Scientist: How does a small protein grip a site that mixes arginines and histidines with exposed aromatic rings and a strand edge? That is the problem posed by this 2'-5' RNA ligase family protein from Roseateles.

The target is: MSQRPDKFTDRLFFALRPDAAALASIQAACERLRAEQGLLGQPLKAEDLHITLHHLGDFVRFPTALADKAMAAAATVAAPAFEITLDQAASFKRRTVKNQPCVLLAGGAGLAALKAFHGQLSAALKAVDLYRYASFTPHLTLLHDAIAVEQQPVEPIRWAADEFVLVNTRLGTAEHEVLGRWPLAQQ

The starting minibinder, 91 residues long, is: MVYIFRSPEELMEKLLKVPEFREEAREILAEIRENNYDLGDDTEEVMEDLVELIMAKMREVGLYRFILDYRAVEDKEGNYYKGFVLVDIER

Structure prediction before any mutation:
Amino acid sequence: MSQRPDKFTDRLFFALRPDAAALASIQAACERLRAEQGLLGQPLKAEDLHITLHHLGDFVRFPTALADKAMAAAATVAAPAFEITLDQAASFKRRTVKNQPCVLLAGGAGLAALKAFHGQLSAALKAVDLYRYASFTPHLTLLHDAIAVEQQPVEPIRWAADEFVLVNTRLGTAEHEVLGRWPLAQQ
Amino acid sequence: MVYIFRSPEELMEKLLKVPEFREEAREILAEIRENNYDLGDDTEEVMEDLVELIMAKMREVGLYRFILDYRAVEDKEGNYYKGFVLVDIER
Repeated sequence: MSQRPDKFTDRLFFALRPDAAALASIQAACERLRAEQGLLGQPLKAEDLHITLHHLGDFVRFPTALADKAMAAAATVAAPAFEITLDQAASFKRRTVKNQPCVLLAGGAGLAALKAFHGQLSAALKAVDLYRYASFTPHLTLLHDAIAVEQQPVEPIRWAADEFVLVNTRLGTAEHEVLGRWPLAQQ
Repeated sequence: MVYIFRSPEELMEKLLKVPEFREEAREILAEIRENNYDLGDDTEEVMEDLVELIMAKMREVGLYRFILDYRAVEDKEGNYYKGFVLVDIER
């Protein structure tokens, strides 16, 4: 219906996605944490597990021209592949909502490379006026729950980030579509 | 005057420049950054409740000049995105 309703249907973001082995390890870590902490929140599905690099926005309808600009900007980024390590669990504590995101936090030796890559992507987006300013705390969300998990170590989960993606999420159905993917160069 | 911001951090950077609200704006901005209000898993509810928090804090310090909302905004290419709208009303 009309361009004027406040009903948002599409979320666009850039992300890194775990490989198959990392996905299995993340799901096992999530199950362990749920049991140990008494969490009742529904775990995110495997296809929803990601590290967000940059949230472009929530839209009333798919923003074709904006998406084309974002993909063109992404194509200009040349960066080496790097290792991602998830080695802490925590909840973000937001006083404005009841259910808190329970996350795995990125760390380890690869964190500096991840932040440098994020800076390159941000600069590319800024050049086309698509940069949405936000501080970057790289993480992967497991679930949302009213019980907040205090930050604690977990057995490290590692994978090679060798590509990044642009994703559109249909907010009503939570279905994801990969709009584009770009390789990171092997070291 | 109407100001439009795409992110809560950009909104709070503007509000830091309002002398009557500077202390509260600094505290809210730190919380947004520390707890990743914006990236990844943000929901519409998180941002709408943030608007209500900010407005309540403005009223606590006697600042009634601003109206803040989180709603559909049209860009110059005709896309409707969700953004923060800050209206500075005159008396």

Colleague: Every structure here, and every gain, loss or tie, is computed rather than measured. Each trial builds on the best design so far.

Scientist: Binder N79, on strand 3, rests against target P63. Would N79Y likely compromise the hold?

Colleague: Unlikely; the hold would probably tighten. The tyrosine touches target R61 as well as P63, plausibly because its ring covers more surface. N79Y carries forward.

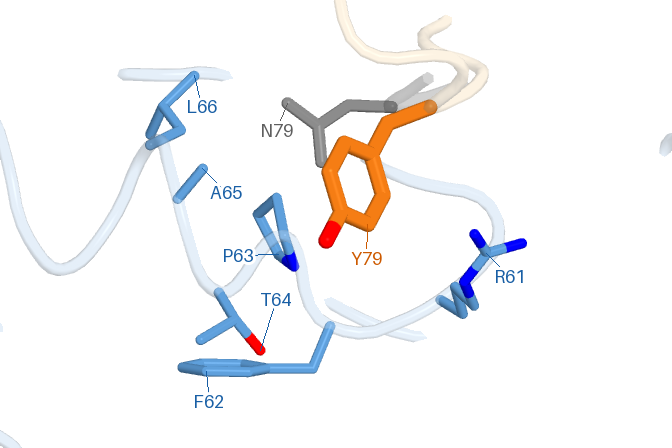
N79Y near target R61 and P63, with the old side chain gray, the new one orange and target residues blue. Each close-up shows one of several predicted models, with close polar atoms joined by dashes; a bond that most other predictions lack is treated as absent in the text.

Scientist: Binder V46, in helix 3, leans on target R94. After V46W, how well does it bind?

Colleague: Probably far less well. Tryptophan still meets R94, but binder S7 and E9 lose contacts with target Y133. Its bulk may shift the whole binder.

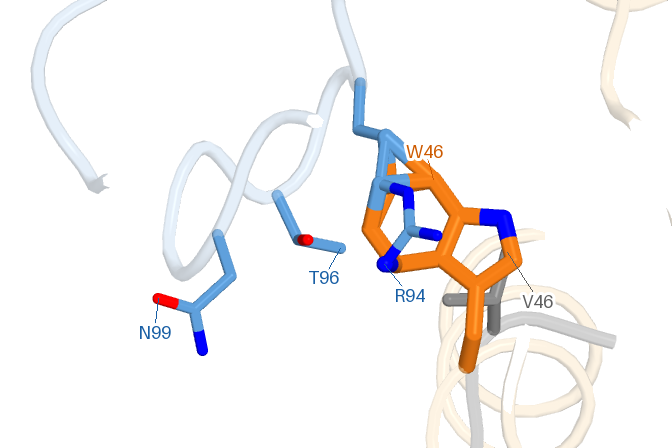
V46W with target R94, T96 and N99.

Scientist: In the binder's loops, S7 hydrogen-bonds to target Y133's backbone, and L39 grazes target T52 and H139. Does S7H+L39P hold on as well as before?

Colleague: Yes, and even better, by prediction. H7 lies against target A134, while binder P39, G40 and D41 gain hydrogen bonds to target R11, H55 and T52, respectively. Proline may preorganize the loop, though neither replacement is tried alone. Both are kept.

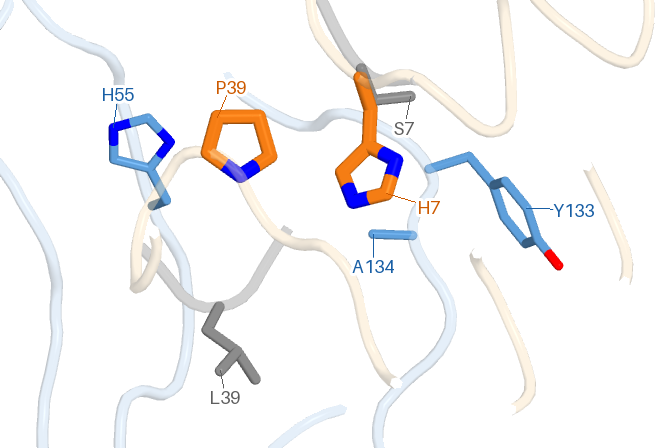
S7H+L39P with target H55, Y133 and A134, the old binder overlaid on the new pose.

Scientist: Binder A72, on strand 2, touches target F8. Does A72P give better affinity than the best design so far?

Colleague: No, poorer predicted affinity. Proline adds contact with target P5, but binder Y80 and K82 lose their backbone pairing with target V60 and D58. Lacking an amide hydrogen, proline may distort the sheet.

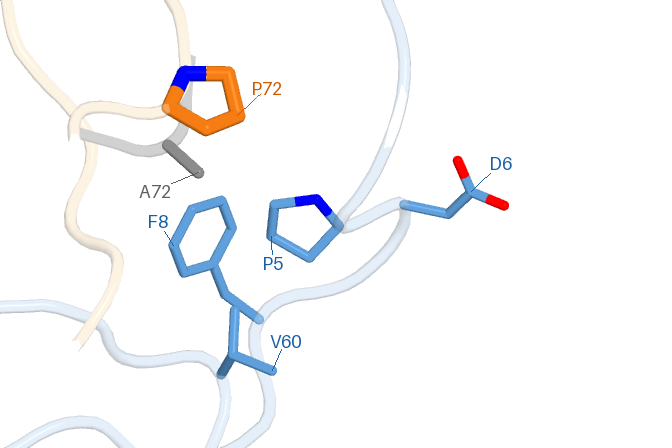
A72P with target P5, F8 and V60.

Scientist: Binder D42 bonds to target R11 through its backbone and forms a salt bridge with R94; binder V46 touches target R94 and N99. Which way does binding move with D42L+V46Y?

Colleague: Sharply downward in the prediction. No reliable bound arrangement emerges. Lost charge and added bulk could both contribute.

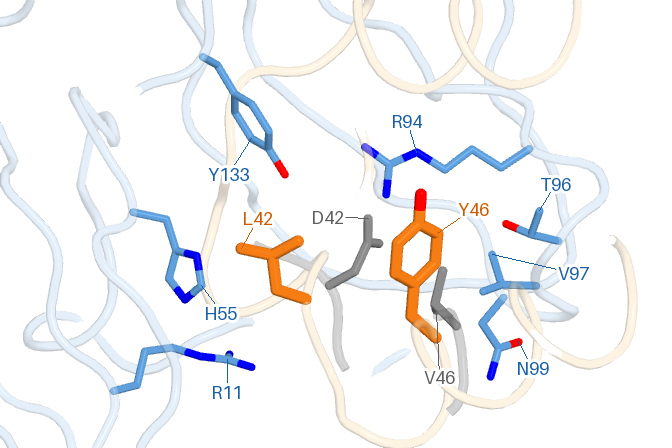
D42L+V46Y with target R11, R94 and N99.

Scientist: Binder loop residue N36 touches target F92, and its backbone bonds to R94; binder Y70 has no lasting contact. Briefly, what is the expected effect of N36D+Y70N?

Colleague: Expected to diminish binding greatly. D36 keeps F92 but loses the R94 bond, and binder D42 loses its bond to target R11. The loop may be displaced, or Y70 may support the fold; the two replacements cannot be separated.

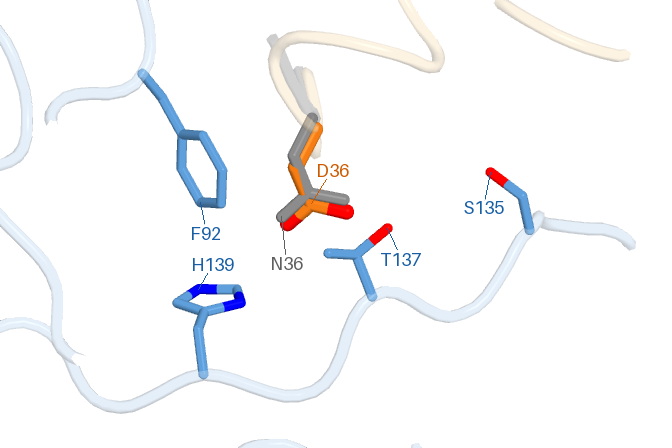
N36D with target F92, T137 and H139.

Scientist: Binder N35, in helix 2, contacts target F92 and hydrogen-bonds with K93 and R94. Would N35Y likely compromise the hold?

Colleague: Yes, likely so. Tyrosine retains the packing and the R94 bond but loses the bond to K93's backbone, which the short amide seems better shaped to make.

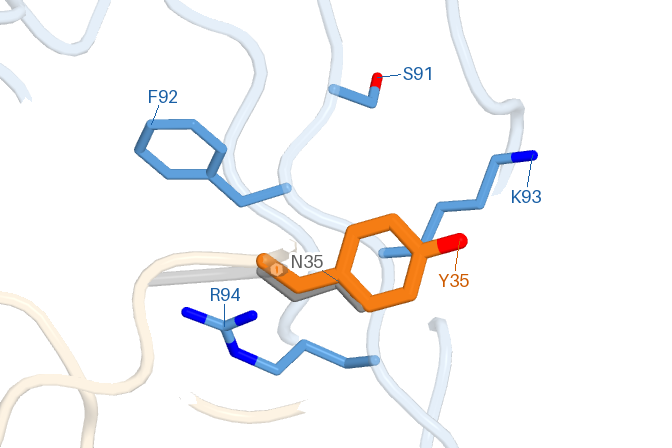
N35Y with target F92, K93 and R94.

Scientist: Binder loop residue Y37 lies against target R94. How well does Y37D bind?

Colleague: Probably much less well. The model finds no convincing pose. An opposite charge apparently cannot substitute for a ring against this arginine.

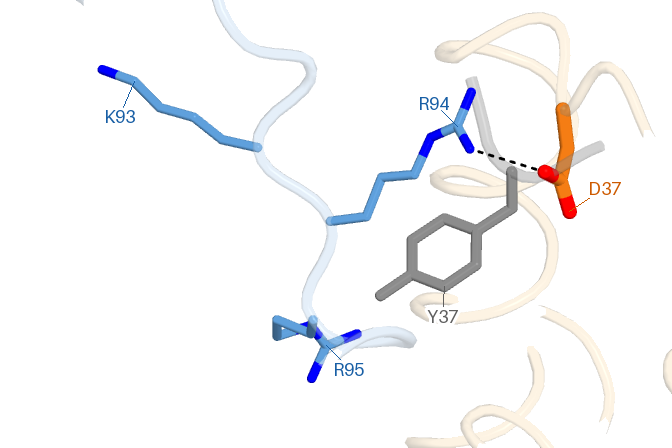
Y37D with target K93, R94 and R95.

Scientist: The backbone of binder G40 bonds to target R11 and H55. Does G40Y hold on as well as before?

Colleague: No, it is predicted to hold less well. The ring reaches target H55, G57 and D58, but the H55 hydrogen bond goes, as do the bonds from binder P39 and D42 to R11. Glycine probably lets the loop sit close.

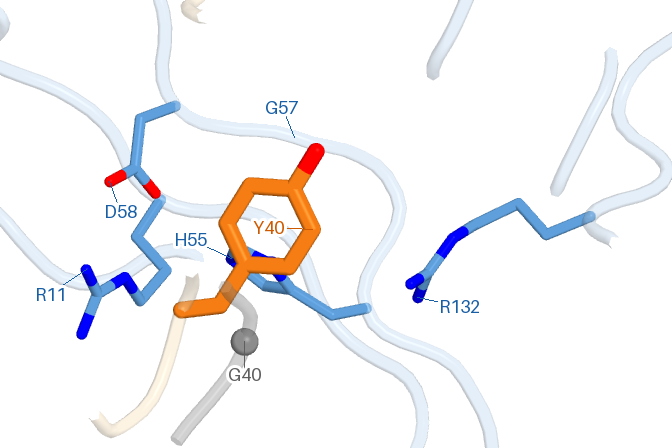
G40Y with target R11, H55, G57 and D58.

Scientist: Binder D41 hydrogen-bonds to target T52 and H139. Binder K82 touches target F8 and pairs with D58's backbone. Does D41N+K82L improve affinity?

Colleague: No, computed affinity is poorer. N41 keeps only H139, while L82 retains both contacts. Losing the carboxylate may matter, but leucine could share the blame.

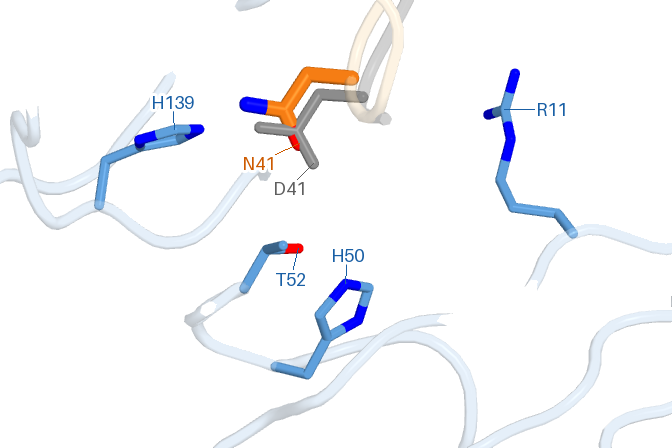
D41N with target R11, T52 and H139.

Scientist: Back to binder D42, which engages target R11 and R94. Which way does binding go with D42A alone?

Colleague: Steeply downward, as modelled. Alanine hardly reaches either arginine, and binder V46 slips off R94. The aspartate probably anchors this region, consistent with the outcome for D42L+V46Y.

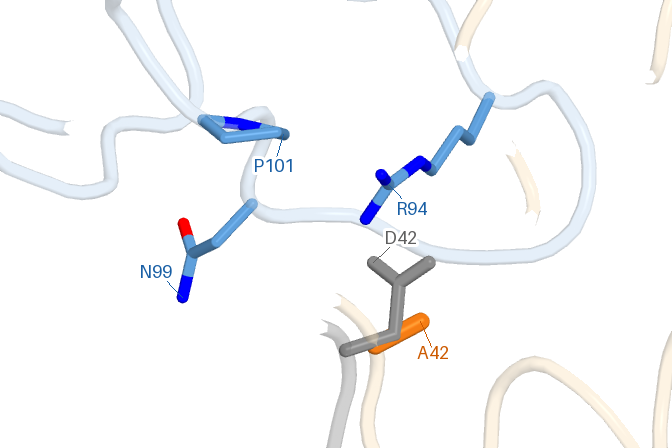
D42A with target R94, N99 and P101.

Scientist: Binder E31 forms a salt bridge with target R95, and binder E77 only brushes target A65. What should we expect from E31D+E77D?

Colleague: Essentially no effect on predicted binding. D31 keeps the bridge, and binder D77 and K76 form new ones with target K69 and D129. Exposed charge pairs may gain little in competition with water. The pair is not kept.

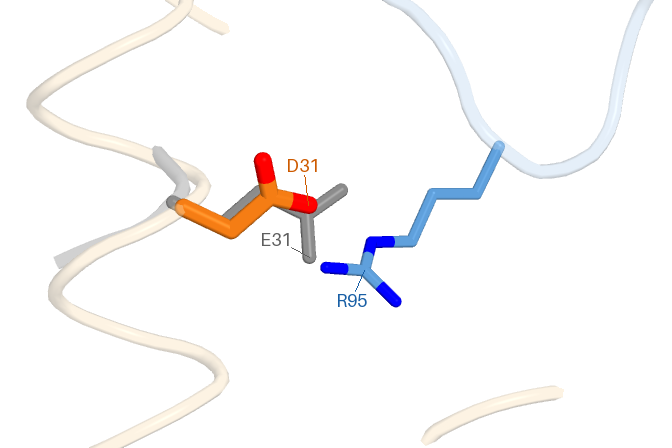
E31D with target R95.

Scientist: Would D41F, replacing the binder's partner for target T52 and H139, likely compromise the hold?

Colleague: Yes, it likely would. The ring meets target F92 and H139, but both hydrogen bonds vanish, and binder P39 and D42 release target R11. Together with D41N+K82L, this suggests the site prefers a small acid.

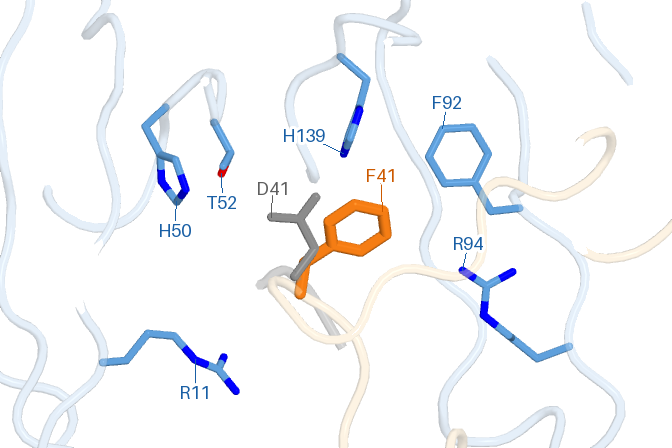
D41F with target T52, F92 and H139.

Scientist: Binder E9, in helix 1, hydrogen-bonds to target S135, and binder Y79 rests on target P63. After E9D+Y79E, how well does it bind?

Colleague: Probably less well. D9 keeps the S135 bonds, while E79 trades P63 for a salt bridge with target R61. Losing the ring is a plausible cause, given N79Y, though E9D may contribute.

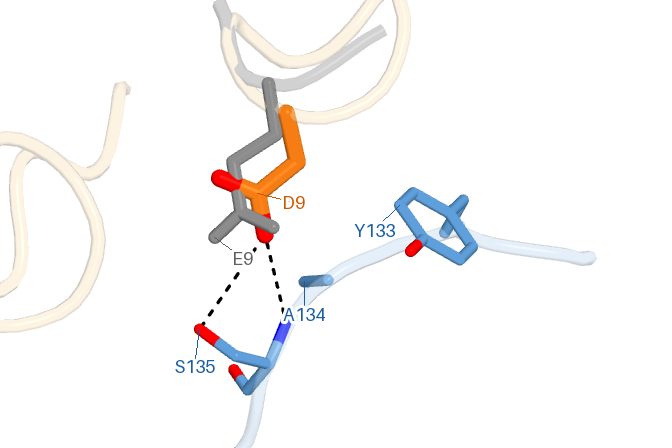
E9D with target Y133, A134 and S135.

Scientist: Binder R71, on strand 2, has no persistent target contact. Does R71Y hold on as well as before?

Colleague: No, the modelled hold is far weaker. Tyrosine touches target S2, while the binder's distant 39–42 loop loses bonds to target R11 and T52 and forms others. The local contacts do not explain so large a drop.

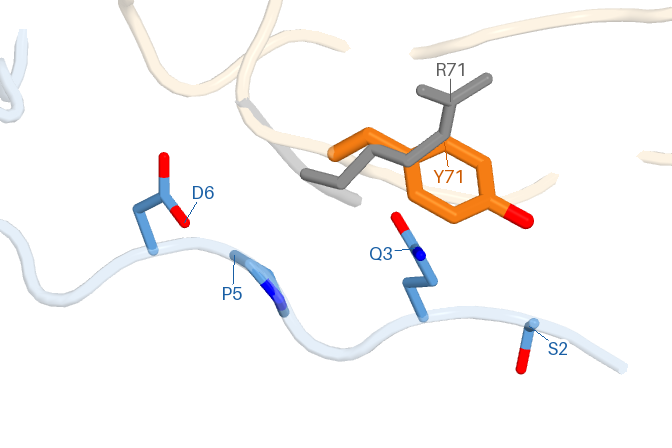
R71Y with target S2, Q3, P5 and D6.

Scientist: Binder R6 bonds to target L56's backbone and lies against R132 despite their like charges; binder Y70 has no steady partner. Does R6M+Y70K give better affinity?

Colleague: No, predicted affinity is poorer. M6 only skims target L56 and G57, K70 finds no partner, and binder P39 and G40 lose their backbone bonds. Arginine's contacts may outweigh the repulsion, though Y70K could also be responsible.

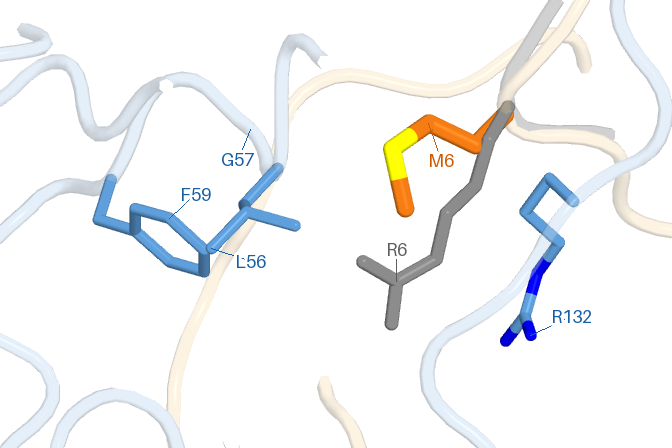
R6M with target L56, G57 and R132.

Scientist: With Y37W, replacing the binder ring against target R94, which way does binding move?

Colleague: No clear change is predicted. Tryptophan contacts both R94 and R95, while binder E31 loses its R95 bridge and D41 its bond to target T52. Set beside Y37D, this suggests an aromatic face is what matters. Y37 stays.

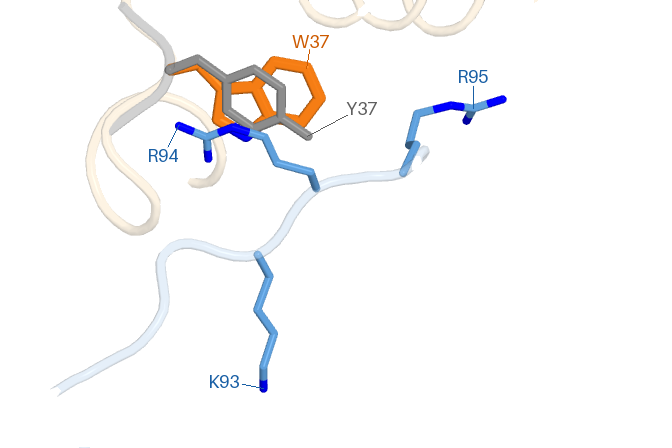
Y37W with target K93, R94 and R95.

Scientist: Binder K82 touches target F8 and pairs with D58's backbone. What is the expected effect of K82A?

Colleague: Expected to enhance binding. Alanine preserves both contacts, and binder E44 now reaches F8 too. A smaller side chain may make room, which leucine might not have done. K82A is kept.

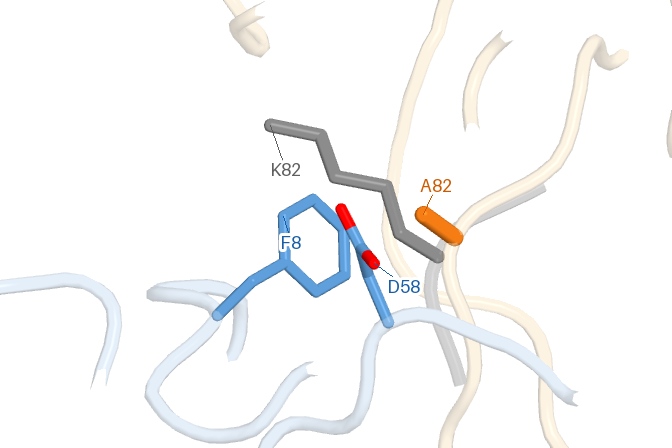
K82A with target F8 and D58.

Scientist: Which design is best overall?

Colleague: The one carrying S7H+L39P+N79Y+K82A, predicted to bind far better than the start, with a confidently modelled interface.

Its sequence is: MVYIFRHPEELMEKLLKVPEFREEAREILAEIRENNYDPGDDTEEVMEDLVELIMAKMREVGLYRFILDYRAVEDKEGYYYAGFVLVDIER

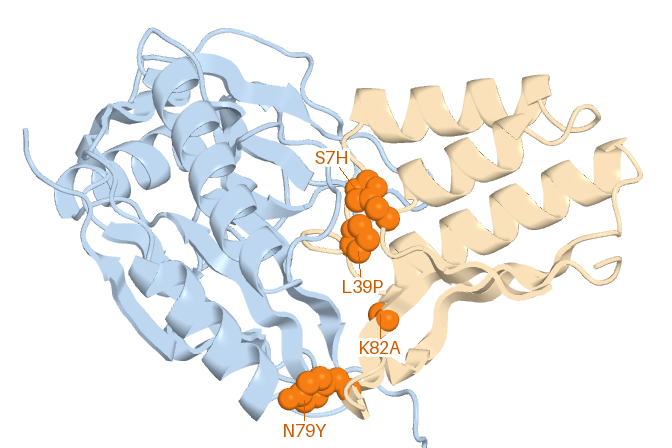
The final complex, with the target pale blue, the binder pale orange and side chains that differ from the start as orange spheres.

Scientist: So what does this target want from a binder?

Colleague: The predictions favor a close-fitting loop against target R11, T52, H55 and H139, with glycine at binder position 40, aspartate at 41 and possibly proline at 39. Around target K93 and R94, they favor asparagine at binder position 35, an aromatic ring at 37, aspartate at 42 and a compact side chain at 46. They also favor a binder strand paired with target D58 and V60, carrying tyrosine at 79 and alanine at 82.

They argue against bulk at binder positions 40, 41 and 46, removing the acid at 42, putting one at 37, and proline at 72. Extra surface salt bridges bring no evident predicted gain, and even a residue with no steady contact, such as binder R71, can be costly to replace.